# A helical minibinder on the strands of NapD

The starting design is a 64-residue minibinder that lays two helices across the β-strands of its target, the chaperone NapD from Ignavibacteriota. Every structure and binding outcome described here comes from computation, not experiment.

Target sequence: MIIASMIVKVDEEKINDVVLELQKIPNVTTHGIYKKENIIVLVEAESNDQLRDLGRFINSTFDGVIGTYPTFVSADEEFEVARSN

Starting design: NSESSEEEREVEEAQRFIARLVARAYLRRQGKDPKDNEEVRALVRMVLRQLRQKYPYILDILNN

A model of the two together, with the target as the first chain:
């Protein structure tokens, strides 16, 4: 399982509509808009391929999307040390 | 002119915000309480360090 953050950049006049659409995706949550055009998004993906496919889906499906930009991608290994399991 | 300093401050705040989101999500997946505590803060610092090292281009994204 991968936890990733992305910035979804959207034309200012479309961005609220895109937020609503992103919230319909079950493994995606939105966490605010920064600098007018940047939606902060958290994704729980099963693989890097799923994350890539999600980015392509967003770019091609929602009107006004300028681009999707991963800003952090974690592997489960990176957090194994911090786990108490 | 201090416009670039203000943008850097805003980006640092966004990075810290993102680090908190990621850290809390990991703890929630482990069945732990993601409320603000020492474990959350330690994880946030780790994620923030990785954000700065691996993803320094966030400034370019936010400023464009």
């Amino acid at each position: 399982m991968i936890i990733a953050s992305m910035i979804v950049k959207v034309d200012e006049e479309k961005i609220n509509d895109v937020v609503l659409e992103l919230q319909k995706i079950p493994n995606v949550t939105t966490h605010g808009i920064y600098k007018k055009e940047n939606i902060i998004v958290l994704v729980e993906a099963e693989s890097n391929d799923q994350l890539r496919d999600l980015g392509r889906f967003i770019n091609s499906t929602f009107d006004g999307v300028i681009g999707t930009y991963p800003t952090f991608v974690s592997a489960d290994e990176e957090f194994e040390v911090a786990r108490s399991n | 002119n201090s416009e670039s300093s203000e943008e850097e401050r805003e980006v640092e705040e966004a990075q810290r915000f993102i680090a908190r989101l990621v850290a809390r999500a990991y703890l929630r997946r482990q069945g732990k309480d993601p409320k603000d505590n020492e474990e959350v803060r330690a994880l946030v610092r780790m994620v923030l360090r990785q954000l700065r090292q691996k993803y320094p281009y966030i400034l370019d994204i936010l400023n464009n």

On binder helix 1, Ala14, Phe17 and Leu21 cover the target's His31, Tyr34 and Ile40, while Arg29 forms a salt bridge with target Glu44. On helix 2, Val47, Gln50 and Leu51 gather around target Phe72, and the end of the helix reaches target Ile7, Lys9 and Lys35. Each trial mutates the best design so far, the incumbent, and is judged against it.

## Around target Phe72 and the neighboring helix

Trial 1 combines K32W in the binder's loop with V47M in helix 2, and predicted affinity falls. Lys32 only grazes target Arg83, whereas Val47 rests against target Phe72 and Phe79. The mutant cannot be placed reliably on the target, so its contacts offer no explanation. Both mutations are dropped.

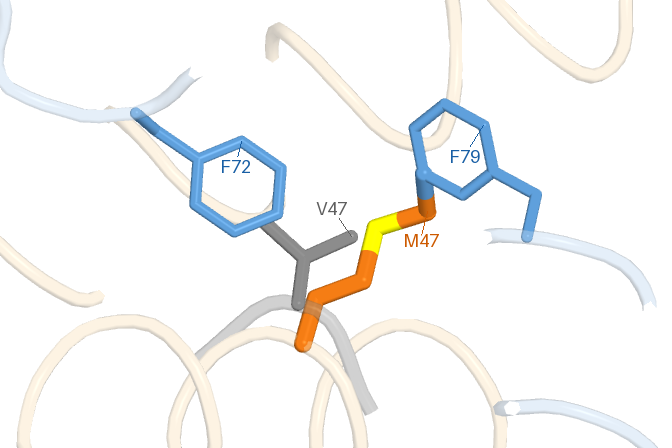
V47M beside target Phe72 and Phe79, with the old side chain gray, the new one orange and target residues blue. The close-ups each come from a single predicted structure, whose polar contacts are dashed; a bond that most other predictions lack is treated as absent in the text.

Trial 2, K54A in helix 2, comes out ahead in the prediction and becomes the incumbent. Lys54 forms a salt bridge with target Glu78, while alanine has no lasting partner. Among other shifts, binder Leu51 moves from target Phe72 to Thr71. The contacts do not clearly explain the gain, though exposed salt bridges often contribute little because water competes for both charges.

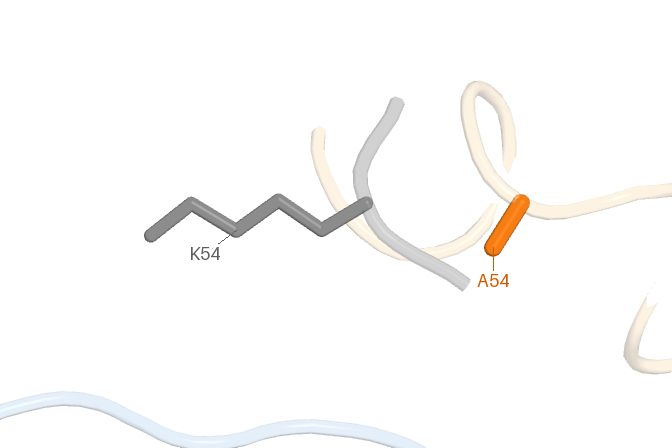
K54A, with the old binder laid onto the new pose.

Trial 3 pairs Y26M in helix 1 with Q50R in helix 2, and the modelled interface improves. Tyr26 touches target Ile3, Asp76 and Phe79 and hydrogen-bonds to Glu80; the flexible, nonpolar methionine settles against target Ile3 and Phe72. Arg50 keeps the glutamine's contact with Phe72 and adds a hydrogen bond to the backbone of target Val73. Either the hydrophobic fit or the new bond could be responsible, and both mutations carry forward.

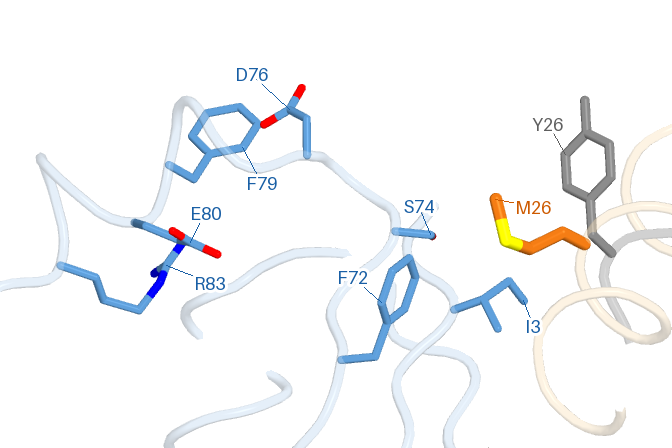
Y26M among target residues including Ile3, Phe72, Asp76, Phe79 and Glu80.

## Helix 1 and the patch around target Tyr34

Trial 4 places V11W, F17I and A25V in helix 1, and predicted affinity falls sharply. Val11 has no regular partner, and tryptophan merely brushes target Tyr34. Ile17 loses the contact Phe17 makes with target His31. Val25 reaches target Ile3 and Glu44 as well as the alanine's partner, Leu42. The lost ring contact may matter, as may putting β-branched residues at helical positions 17 and 25, but the effects cannot be separated. The incumbent stays.

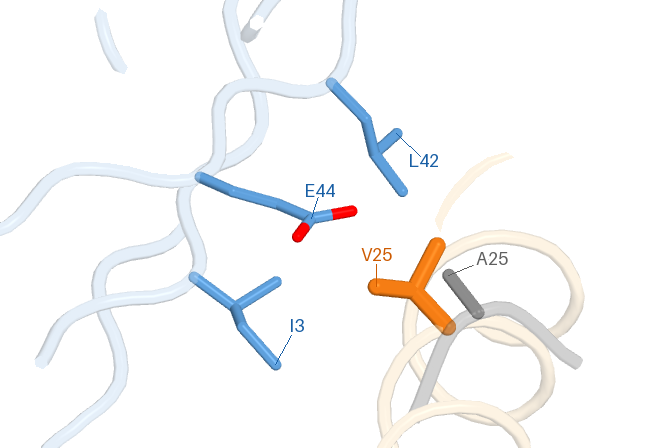
A25V beside target Ile3, Leu42 and Glu44.

Trial 5, with A14V and F17H in helix 1 and N63Y at the end of helix 2, is predicted to strengthen binding. Val14 offers target Tyr34 more nonpolar surface than alanine does. Where Phe17 leans on target His31, His17 hydrogen-bonds to that residue's backbone and lies against target Tyr34 and Ile40. Tyr63 replaces the asparagine's hydrogen bond to target Lys35 with packing against it. A compact polar ring plausibly suits position 17, although no single mutation can take the credit. All three join the incumbent.

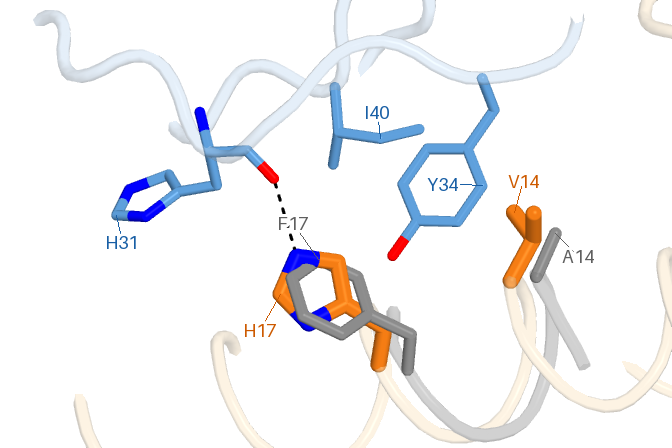
F17H and A14V with target His31, Tyr34 and Ile40.

## The middle of the two helices

Trial 6, V47I in helix 2, leaves predicted affinity about the same. Valine and isoleucine both sit against target Phe72, so the extra carbon seems to add little. Val47 is retained.

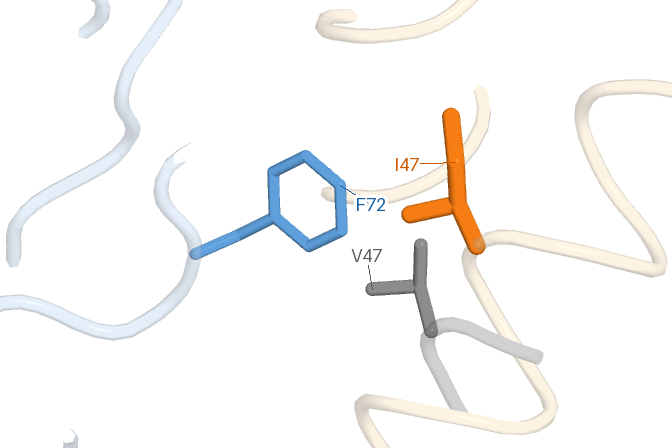
V47I next to target Phe72.

Trial 7 repeats V47I alongside D33E in the loop and R45E in helix 2, and the prediction comes out level. Ile47 again meets target Phe72. Positions 33 and 45 do not engage the target before or after, which probably explains why even a charge reversal is tolerated. None is kept.

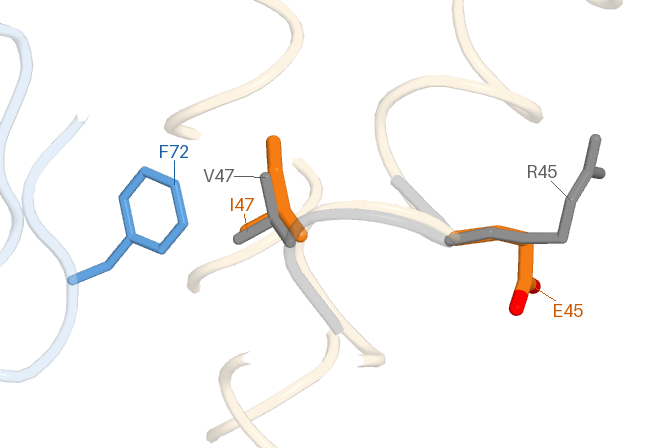
V47I and R45E, with target Phe72.

Trial 8 makes L21I in helix 1, which is computed to be neutral. Isoleucine preserves the leucine's contact with target His31 and also reaches target Leu42. An added contact need not bring an advantage, and Leu21 stays.

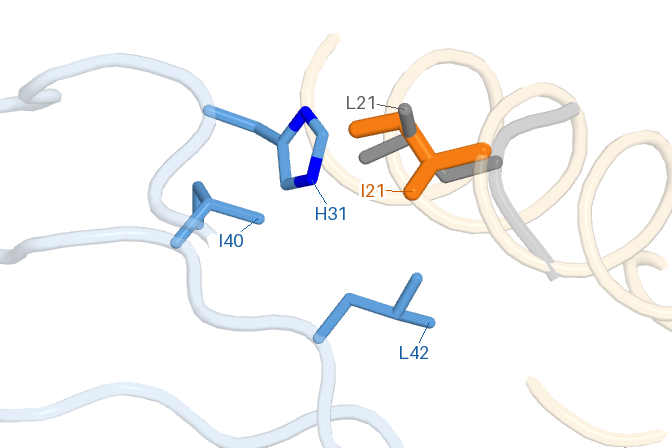
L21I with target His31, Ile40 and Leu42.

In trial 9, R50N and L51Q alter helix 2, and the modelled interface deteriorates badly. In the incumbent, Arg50 lies along target Phe72, hydrogen-bonds to the Val73 backbone and pairs with Glu78. The short, uncharged asparagine holds none of these. Leu51 presses on target Thr71, whereas polar glutamine only skims Thr71 and Phe72. Either loss could be costly, and the pair is discarded.

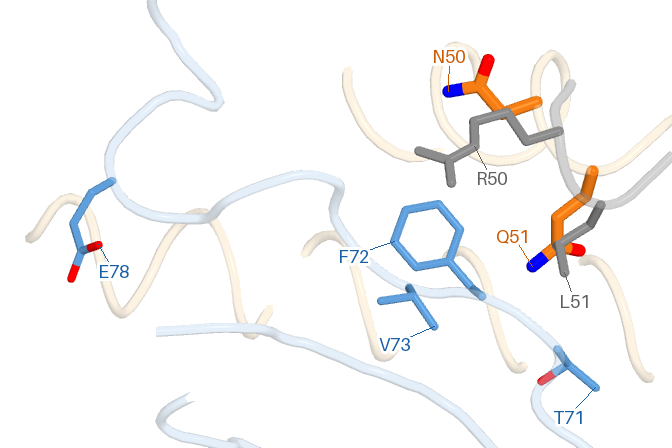
R50N and L51Q opposite target Thr71, Phe72, Val73 and Glu78.

## Helix 1 and the rim of the interface

Trial 10, Q30A at the end of helix 1, makes no clear difference to predicted binding. The glutamine's faint contact with target Phe79 gives way to an alanine contact with target Arg83. Nearby binder residues also gain contacts, apparently without net benefit, so Gln30 remains.

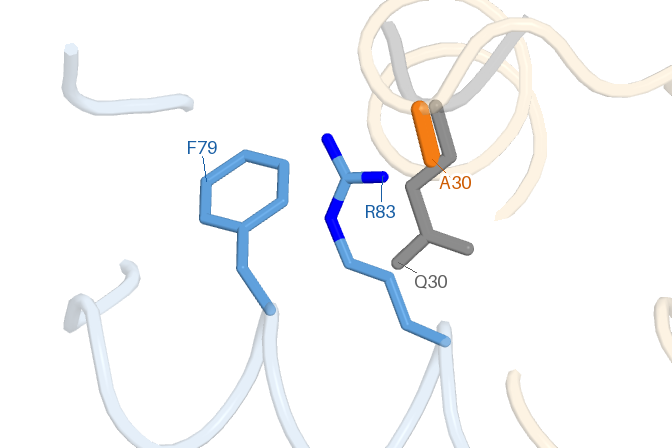
Q30A near target Phe79 and Arg83.

Trial 11 combines L21I with N37T and L43T in helix 2, and predicted affinity holds steady. Ile21 again adds target Leu42 to its His31 contact. Neither Asn37 nor Leu43 consistently meets the target in the incumbent, nor do the threonines that replace them. The incumbent is unchanged.

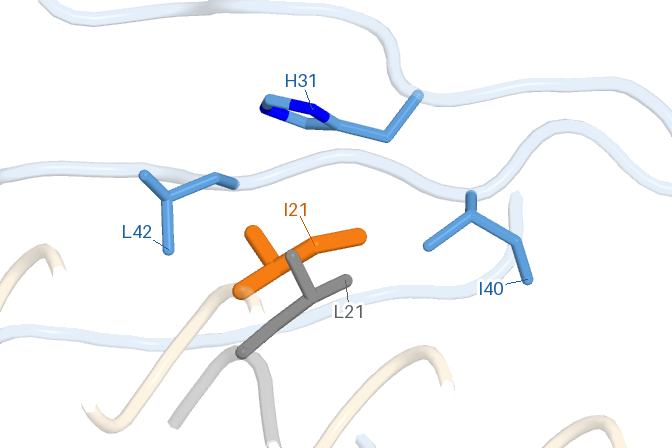
L21I facing target His31, Ile40 and Leu42.

Trial 12 brings together H17W and R29K in helix 1 and N64Y at the C-terminus, a set computed to be unfavorable. Trp17 still covers target Tyr34 and Ile40 and adds Gly32, but lacks the hydrogen bond to the His31 backbone. Lys29 keeps the salt bridge to target Glu44, yet loses the arginine's bridge to Asp76 and its contact with Ile3. Tyr64 gives up the asparagine's light touch on target Lys9. The lost polar interactions are a plausible cause, and the set is rejected.

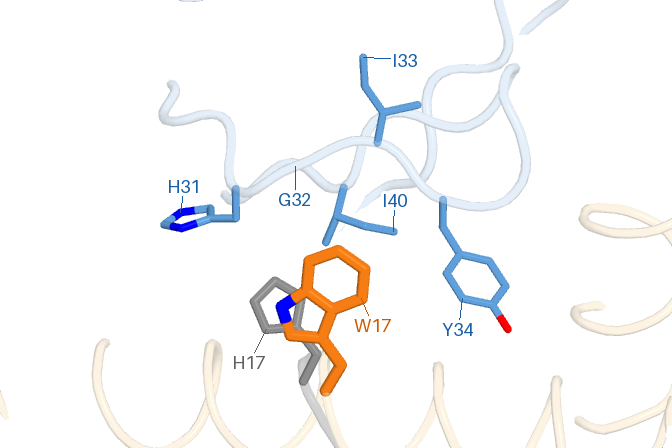
H17W with target His31, Gly32, Ile33, Tyr34 and Ile40.

Trial 13, L21Q, roughly ties with the incumbent in the prediction. Glutamine stays against target His31, hydrogen-bonds to it and reaches target Leu42. This helix 1 position appears to accept polar and nonpolar side chains of similar size. Leucine is retained.

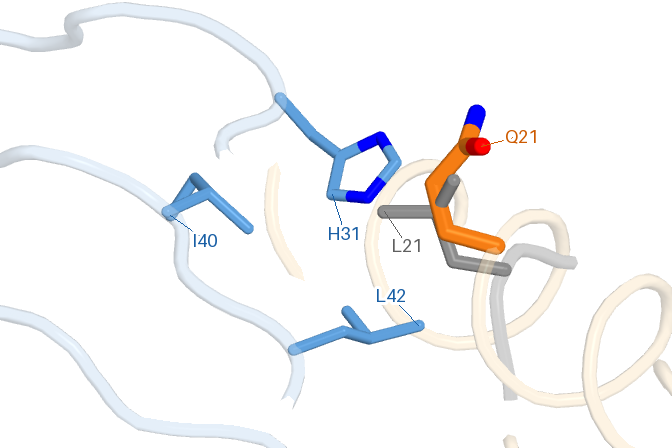
L21Q beside target His31, Ile40 and Leu42.

## Along helix 2

With L51I in trial 14, predicted affinity falls steeply. Leucine contacts target Thr71, but isoleucine meets target Phe72 instead, and binder Ile18 shifts from target Ile40 to Thr71, as it does in trial 9. The two side chains are isomers, so hydrophobicity alone seems insufficient. Since both glutamine and isoleucine loosen this position's hold on Thr71, leucine's particular fit probably matters. Leu51 stays.

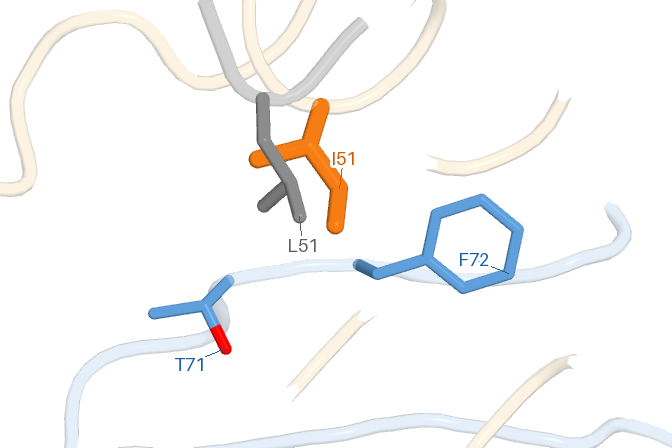
L51I with target Thr71 and Phe72.

Trial 15 tests N37T alone, and the modelled interface is about as good as before. Neither side chain engages the target, consistent with trial 11, and the mutation is not adopted.

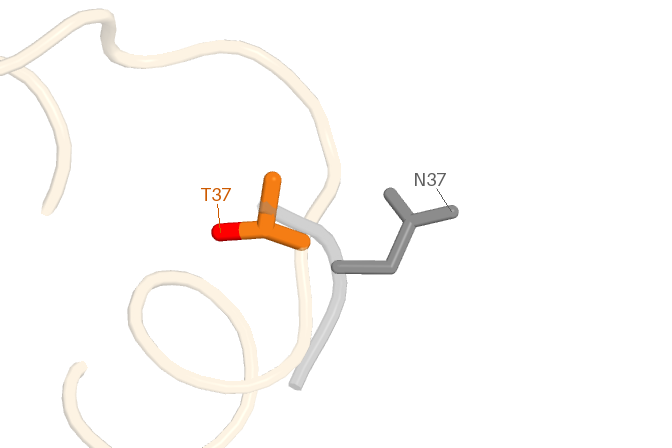
N37T, with no target residue close enough to be drawn.

Trial 16, Q53A, is predicted to leave binding essentially unchanged. Neither residue has a lasting target partner. Binder Arg50 loses its hydrogen bond to the target's Val73 backbone, which suggests that this bond alone is not decisive. Gln53 remains.

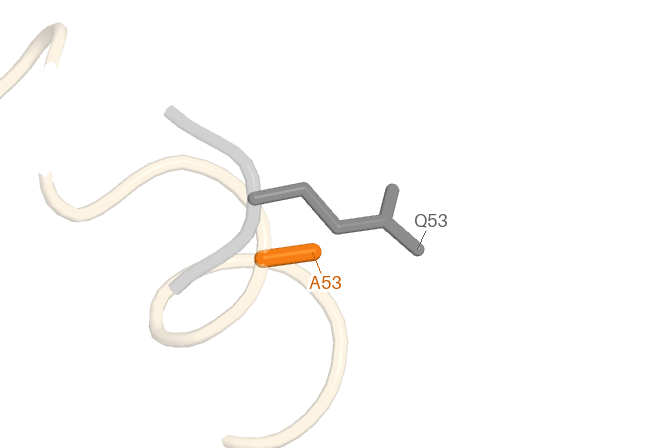
Q53A, with no target residue near enough to appear.

## The whole interface

The best design is the one from trial 5, carrying A14V, F17H, Y26M, Q50R, K54A and N63Y. It comes out far ahead of the start in the prediction, and its interface is modelled with confidence.

Final design: NSESSEEEREVEEVQRHIARLVARAMLRRQGKDPKDNEEVRALVRMVLRRLRQAYPYILDILYN

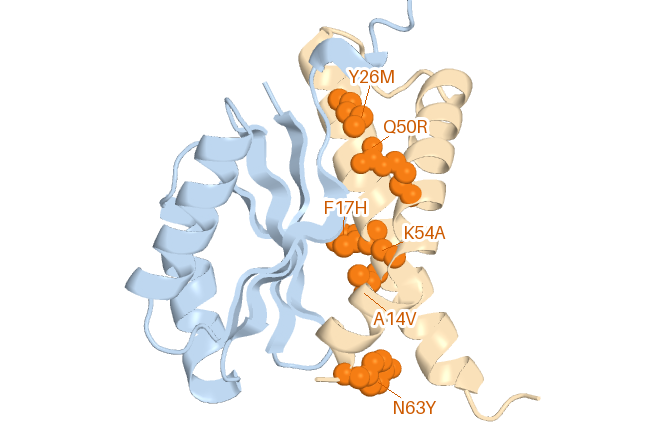
The final complex, with the target pale blue, the binder pale orange and side chains that differ from the start as orange spheres.

The predictions favor a well-fitted nonpolar center, with binder Leu51 against target Thr71 and binder Val22, Met26 and Val47 around target Phe72. Leucine at 51 is directly supported by a single mutation, as is alanine over lysine at 54.

The remaining preferences are inferred from combined mutations. Long, positively charged arginines suit position 29, facing target Glu44 and Asp76, and position 50, facing target Phe72 and Glu78. At 17, the favored residue is histidine, whose ring covers target Tyr34 and Ile40 while bonding to the His31 backbone. It is accompanied by valine at 14, against target Tyr34, and tyrosine at 63, against target Lys35.

Binder positions 21, 30, 33, 37, 43, 45 and 53 tolerate the substitutions tried, and 47 accepts isoleucine. The predictions argue against a β-branched residue at 51 and, less directly, against a polar residue there, a short neutral one at 50, isoleucine or tryptophan at 17, and lysine at 29.